# Side-chain swaps in a minibinder against an MmcQ/YjbR family protein

The target is an MmcQ/YjbR family DNA-binding protein from Bacillota.

Target sequence: MLDAKSTWKGDIMTYEEVSDYCMAKTGAFVDTPFGPFPICYKVRNRIFLEWYPEGKLTLRCEPVLADYYRRSYPGVVIVGYHCPDRQKPYKNTVYLDRGLEERLIWDMIDISYEEAVKRLTKQDRNKLLDLERKELGL

Starting binder sequence: PTEEEKKAAKETLEEIKAAGKKAGDTTILSYRLSALALFDSGAIPQEVFFALFAEIRKYDNEQNQ

This is the structural model for those sequences.
């Protein structure tokens, strides 16, 4: 199977690549609760990725690592776009076209999904674990 | 991360946990701050730092099971 985009290193990750990655996560679904944009990927009642038309993603991250990313990649990783002050320590926005290594972006998406799952009720987390177990045949 | 980097991260987390127990602070926040301090001081390279944060997340998730 070819890459989602048959191109050389340095090309921008596509919406299709991001969407496919998000949708592979247990219990993930897409929604547009705020209009046509951002496109939101959710697990239960929690958003773990917002996609904006300028090719940027808003993602959840715990404050220590979130601050590290912003300090280390200035102008590429910024505080969450349109984020309320109380949420700013916990949200980053990453620009897909400003040279950040793709591997780091996949890691940021994984971290965001885990953070969203962590905020679910115990009941909802248990439902998610049951769903995952069924998908693996356990 | 390579298997060597993952191993270094696991060993480093055990050291951080042991130091925290001795100091009376075993919070996940304390472990995260210790990991960042190790990276900022140059004691661990970036790939070990990322692997270490992944290990801390795994540990945190196990505590919430």
């Amino acid at each position: 199977m070819l890459d989602a985009k048959s191109t050389w290193k340095g090309d921008i990750m596509t919406y299709e690549e991001v969407s496919d990655y998000c949708m592979a996560k247990t219990g993930a679904f897409v929604d547009t609760p705020f209009g046509p944009f951002p496109i939101c990927y959710k697990v239960r009642n929690r958003i773990f990725l917002e996609w904006y038309p300028e090719g940027k993603l808003t993602l959840r991250c715990e404050p220590v690592l979130a601050d590290y990313y912003r300090r280390s990649y200035p102008g590429v990783v910024i505080v969450g776009y349109h984020c309320p002050d109380r949420q700013k320590p916990y949200k980053n926005t990453v620009y897909l076209d400003r040279g950040l290594e793709e591997r780091l972006i996949w890691d940021m998406i994984d971290i965001s999904y885990e953070e969203a799952v962590k905020r679910l009720t115990k009941q909802d987390r248990n439902k998610l674990l049951d769903l995952e177990r069924k998908e693996l045949g356990l | 991360p390579t298997e060597e980097e993952k191993k270094a991260a696991k060993e480093t987390l055990e050291e951080i946990k042991a130091a925290g127990k001795k100091a009376g602070d075993t919070t996940i926040l304390s472990y995260r701050l210790s990991a960042l301090a190790l990276f900022d001081s140059g004691a661990i390279p970036q790939e070990v730092f990322f692997a270490l944060f992944a290990e801390i997340r795994k540990y945190d998730n196990e505590q919430n099971q």

All the structures and outcomes here are computed predictions, not measurements.

1. Q: Does swapping the binder's E to D at position 47 leave the target held more firmly than the starting design does? A: No, less firmly, by prediction. E47, on the binder's third helix, has no lasting contact with the target, while the shorter D47 forms a salt bridge with target R103. That added pairing does not explain the loss. The starting design remains the running best.

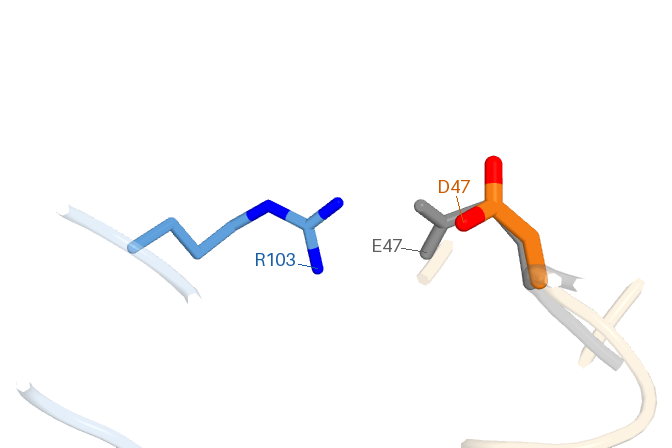
E to D at binder position 47 beside target R103, with the old side chain gray, the new one orange and the target residue blue. Each close-up shows one of several predicted models, with close polar atoms joined by dashes; some don't hold up in repeat predictions, and the text doesn't count them.

2. Q: Are R to F at position 32 and F to Y at position 50 likely to harm binding? A: Yes, they are predicted to be very harmful. Binder R32, on the second helix, rests against target E62 and V64 and pairs with E62's charge. Binder F50, on the third, sits against target Y68, Y69 and L104. The candidate cannot be placed reliably on the target, and the blame cannot be divided between the swaps.

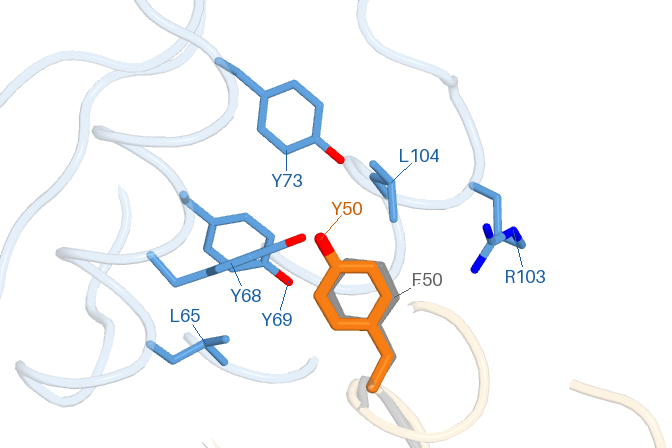
F to Y at position 50, overlaid on the earlier pose, with target L65, Y68, Y69, Y73, R103 and L104.

3. Q: How does D to G at position 60 alter the interaction? A: The predicted interaction is greatly diminished. Binder D60 forms a salt bridge with target K118, and with glycine there no convincing bound arrangement emerges. Glycine removes the charge and tends to loosen helices, so either effect could contribute.

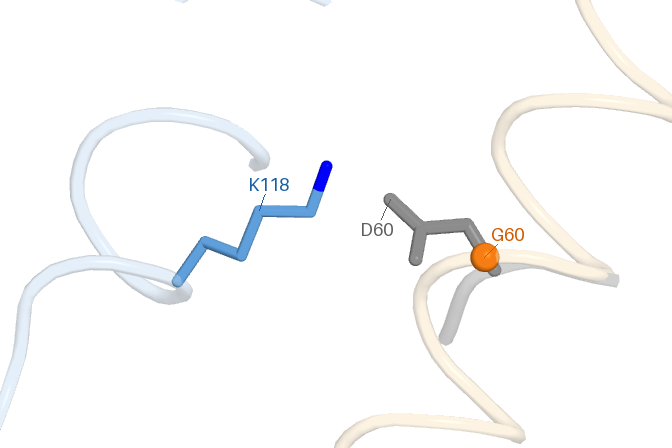
D to G at position 60, overlaid on the earlier pose, with target K118.

4. Q: Do Q to I at position 46 and F to V at position 49 improve binding? A: No, they make predicted binding far worse. Binder Q46 hydrogen-bonds to target Y68 and Y73, and binder F49 lies against target L65 and Y68. Isoleucine's side chain cannot make those bonds, and valine covers less surface than a ring. Either loss might be why the candidate has no dependable placement.

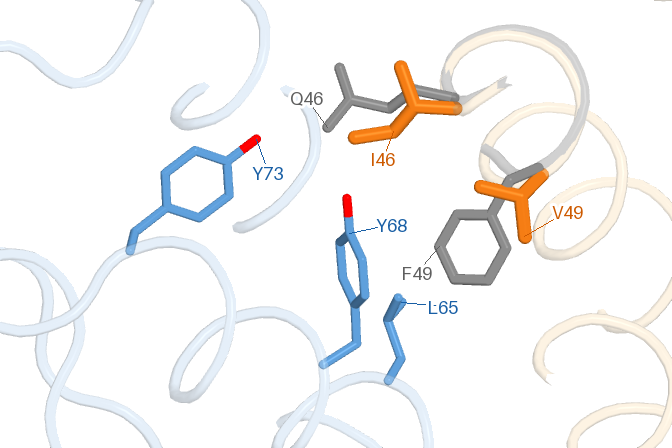
Q to I at position 46 and F to V at position 49, overlaid on the earlier pose, with target L65, Y68 and Y73.

5. Q: Does F to A at position 53 give a firmer hold than the running best has? A: No, the modelled hold is much weaker. Binder F53, on the third helix, covers target V64 and L65. Alanine is probably too small to reach across this nonpolar patch, and where the binder sits becomes uncertain.

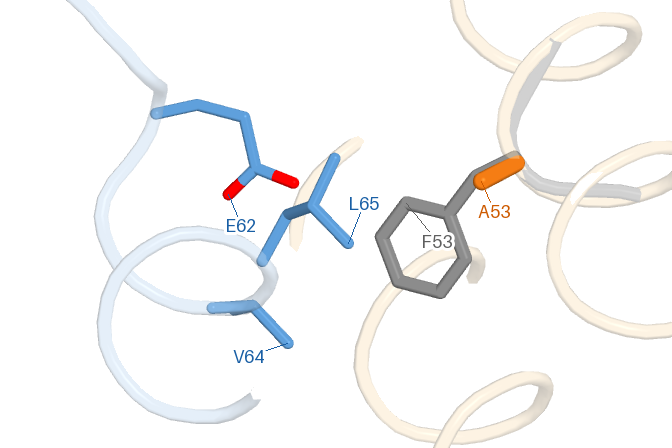
F to A at position 53, overlaid on the earlier pose, with target E62, V64 and L65.

6. Q: Is F to I at position 50 likely to harm binding? A: No, it is predicted to be about neutral. The ring nestles against target Y68, Y69 and L104, whereas isoleucine only grazes target Y68, R103 and L104. Binder F53 gains contact with target E62, which may offset the loss. The swap is not kept.

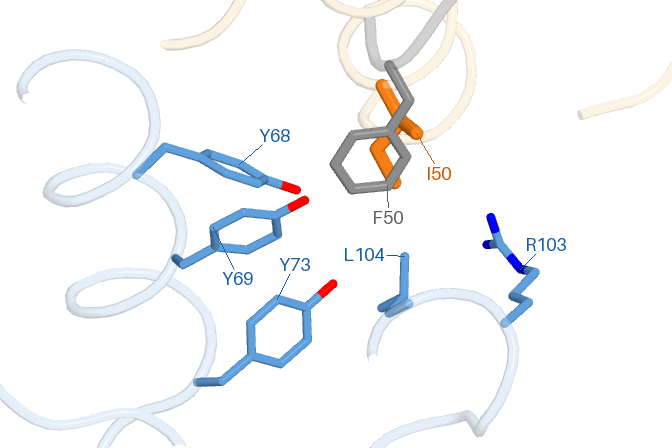
F to I at position 50, with target Y68, Y69, Y73, R103 and L104.

7. Q: What do F to W at position 50 and R to Y at position 57 do to the interaction? A: The computed interaction is sharply diminished. Binder R57, on the third helix, leans on target I111 and forms a salt bridge with target E114. Tyrosine gives up that charge, and tryptophan may crowd the surface that binder F50 occupies. With no trustworthy bound structure, neither can be singled out.

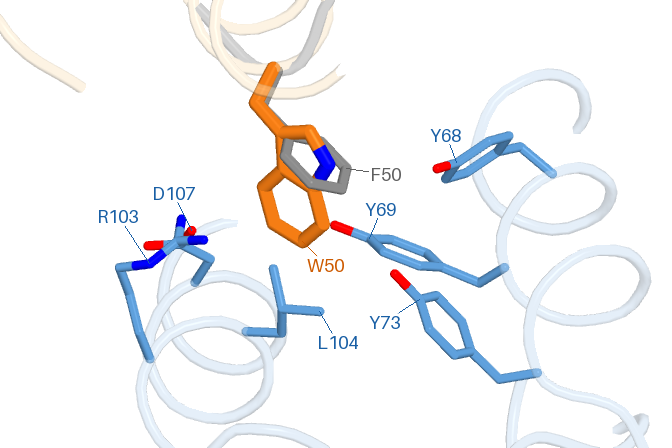
F to W at position 50, overlaid on the earlier pose, with target Y68, Y69, Y73, R103, L104 and D107.

8. Q: Do T to S at position 2 and F to M at position 53 improve binding? A: Yes, predicted binding improves. Binder position 2 lies in a loop and makes no consistent target contact either way. Binder M53 keeps the contacts with target V64 and L65, and its flexible nonpolar chain may fit them better than a rigid ring, though neither swap is tested alone. Both enter the new running best.

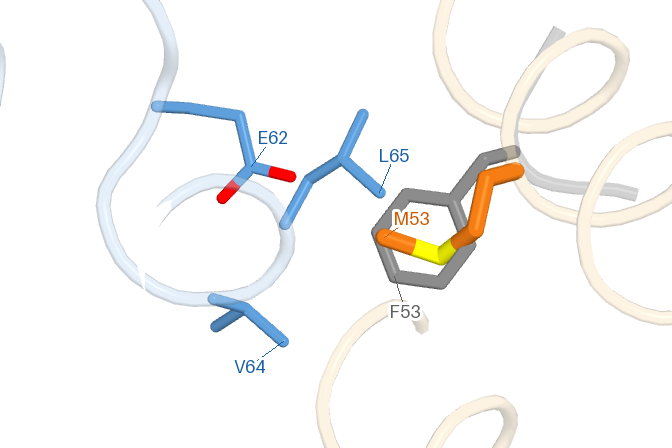
F to M at position 53, with target E62, V64 and L65.

9. Q: Is the target bound more firmly after M to H at position 53? A: No, far less firmly in the prediction. Methionine lies against target V64 and L65, while the histidine candidate finds no clear seat. A polar ring probably suits these greasy side chains poorly. Taken with the alanine result, this suggests that the position needs both reach and nonpolar character.

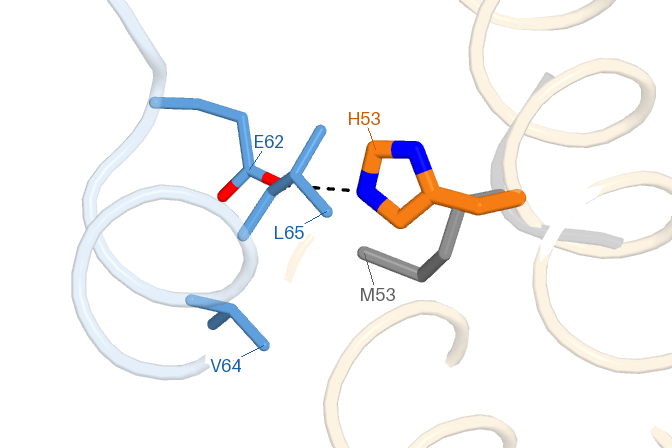
M to H at position 53, with target E62, V64 and L65.

10. Q: Is R to Q at position 32 likely to harm binding? A: No, it is predicted to help. Arginine pairs with target E62 but also lies near the like charge of target K118. Neutral glutamine still touches target E62 and V64, and binder R57 picks up a salt bridge with E62. The swap plausibly relieves repulsion while leaving that acid partnered. This candidate becomes the running best.

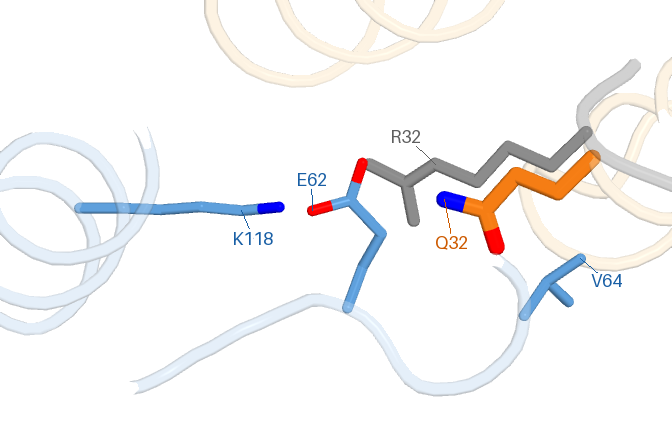
R to Q at position 32, with target E62, V64 and K118.

11. Q: How does D to Y at position 40 change the interaction? A: The modelled interaction is much weaker. Binder D40, on the second helix, forms a salt bridge with target R71. Tyrosine finds no stable partner and the binder shifts, suggesting that the charge pair helps hold it in register.

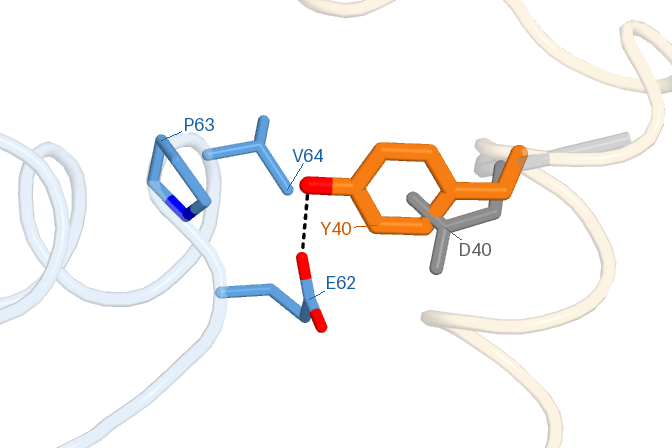
D to Y at position 40, with the old binder overlaid on the new pose, and target E62, P63 and V64.

12. Q: Does R to A at position 57 improve binding? A: No, predicted binding is far worse. Binder R57 pairs with target E62 and rests on target I111. With alanine, the binder sits differently and this position merely brushes target Y68. Arginine's length and charge both seem useful for anchoring the helix.

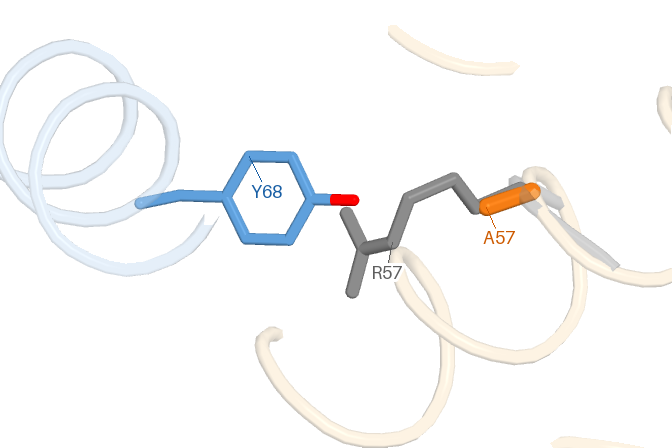
R to A at position 57, with the old binder overlaid on the new pose, and target Y68.

13. Q: Do F to L at position 49 and N to L at position 64 give a firmer hold than the running best has? A: No, the predicted hold is less firm. Binder L49 keeps the contact with target Y68 but loses target L65. Near the binder's end, L64 settles against target K118 and R125, which asparagine only skims. The loss may outweigh that gain, but the swaps are not tested separately.

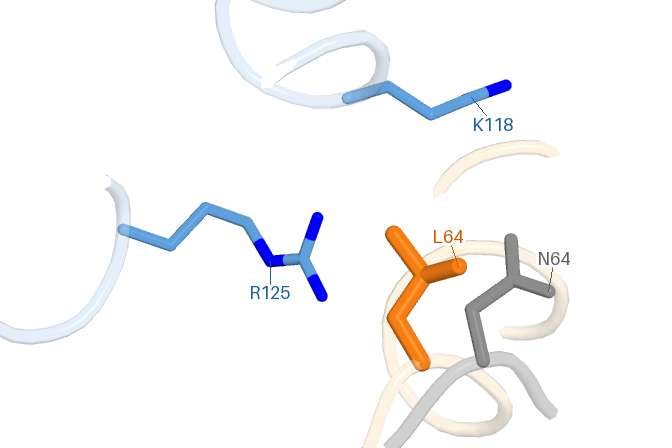
N to L at position 64, with target K118 and R125.

14. Q: Is F to V at position 39 likely to harm binding? A: No, it is expected to be beneficial. At this second-helix position both side chains contact target Y68, and with valine, binder Q46 also presses against that tyrosine. The smaller residue may let its neighbours close around the ring. This candidate is now the running best.

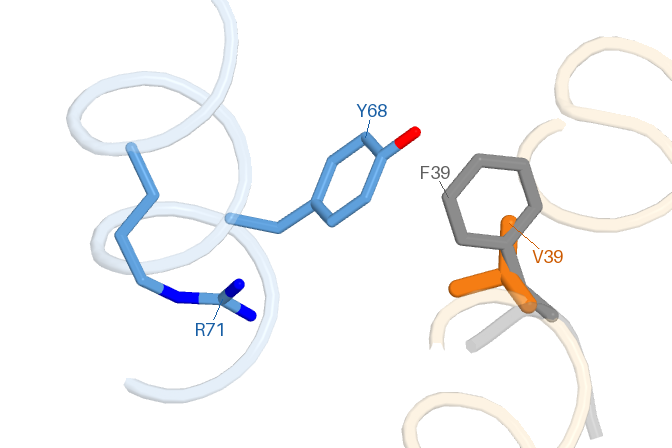
F to V at position 39, with target Y68 and R71.

15. Q: How do L to F at position 36 and D to S at position 40 alter the interaction? A: It is greatly diminished in the prediction. Binder L36 fits against target V64 and Y68, where a ring may be too bulky, and serine lacks the charge that pairs binder D40 with target R71. The candidate has no reliable placement, and either swap could be responsible.

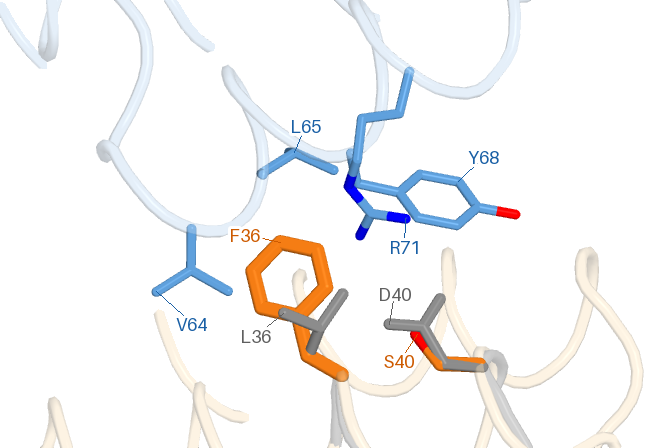
L to F at position 36 and D to S at position 40, overlaid on the earlier pose, with target V64, L65, Y68 and R71.

16. Q: Does E to D at position 47 improve binding in the present running best? A: No, the predicted effect is roughly neutral. Binder E47 now forms a salt bridge with target R103, and aspartate preserves it, so E47 stays. The same swap sets back the starting design, showing that its effect depends on the rest of the binder.

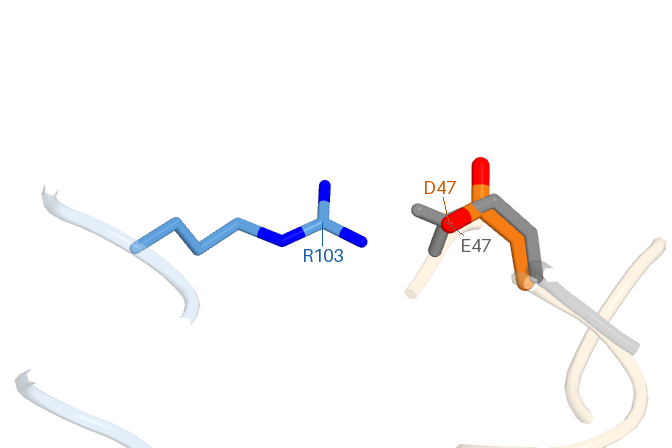
E to D at position 47, with target R103.

The best design overall is candidate 14, with a confidently modelled interface and far better predicted binding than the start. It carries T to S at position 2, R to Q at position 32, F to V at position 39 and F to M at position 53.

Final binder sequence: PSEEEKKAAKETLEEIKAAGKKAGDTTILSYQLSALALVDSGAIPQEVFFALMAEIRKYDNEQNQ

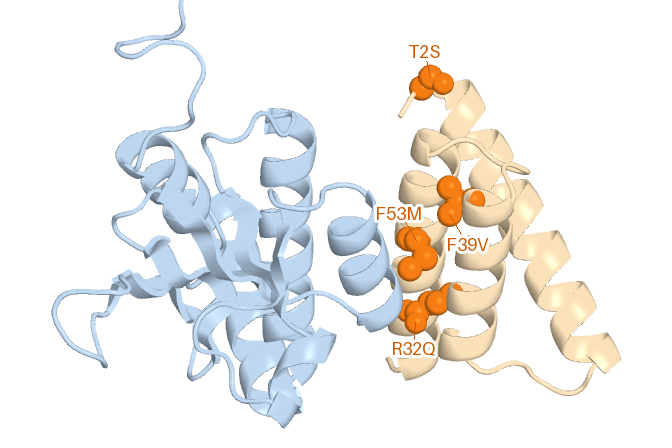
The whole final complex, with the target pale blue, the binder pale orange and side chains that differ from the start as orange spheres.

The predictions favor a nonpolar face over target V64, L65 and Y68, supplied by binder L33, L36, V39, F49, F50 and M53. Fit seems to matter more than bulk. Valine does better than phenylalanine at binder position 39, position 53 suits a sizeable nonpolar residue such as methionine, and position 50 tolerates isoleucine.

Around that face, they favor neutral Q32 on the binder, hydrogen bonds from binder Q46 to target Y68 and Y73, and matched charges. Binder D40, E47 and D60 meet target R71, R103 and K118 respectively, while binder R57 reaches target E62 and E114.

They argue against removing the binder's charges at positions 40, 57 and 60, placing a positive charge close to target K118, or putting a tiny or polar residue at binder position 53. Larger rings at binder position 50, a ring at 36, a nonpolar residue at 46 and smaller ones at 49 also deserve caution, though each appears only alongside another swap.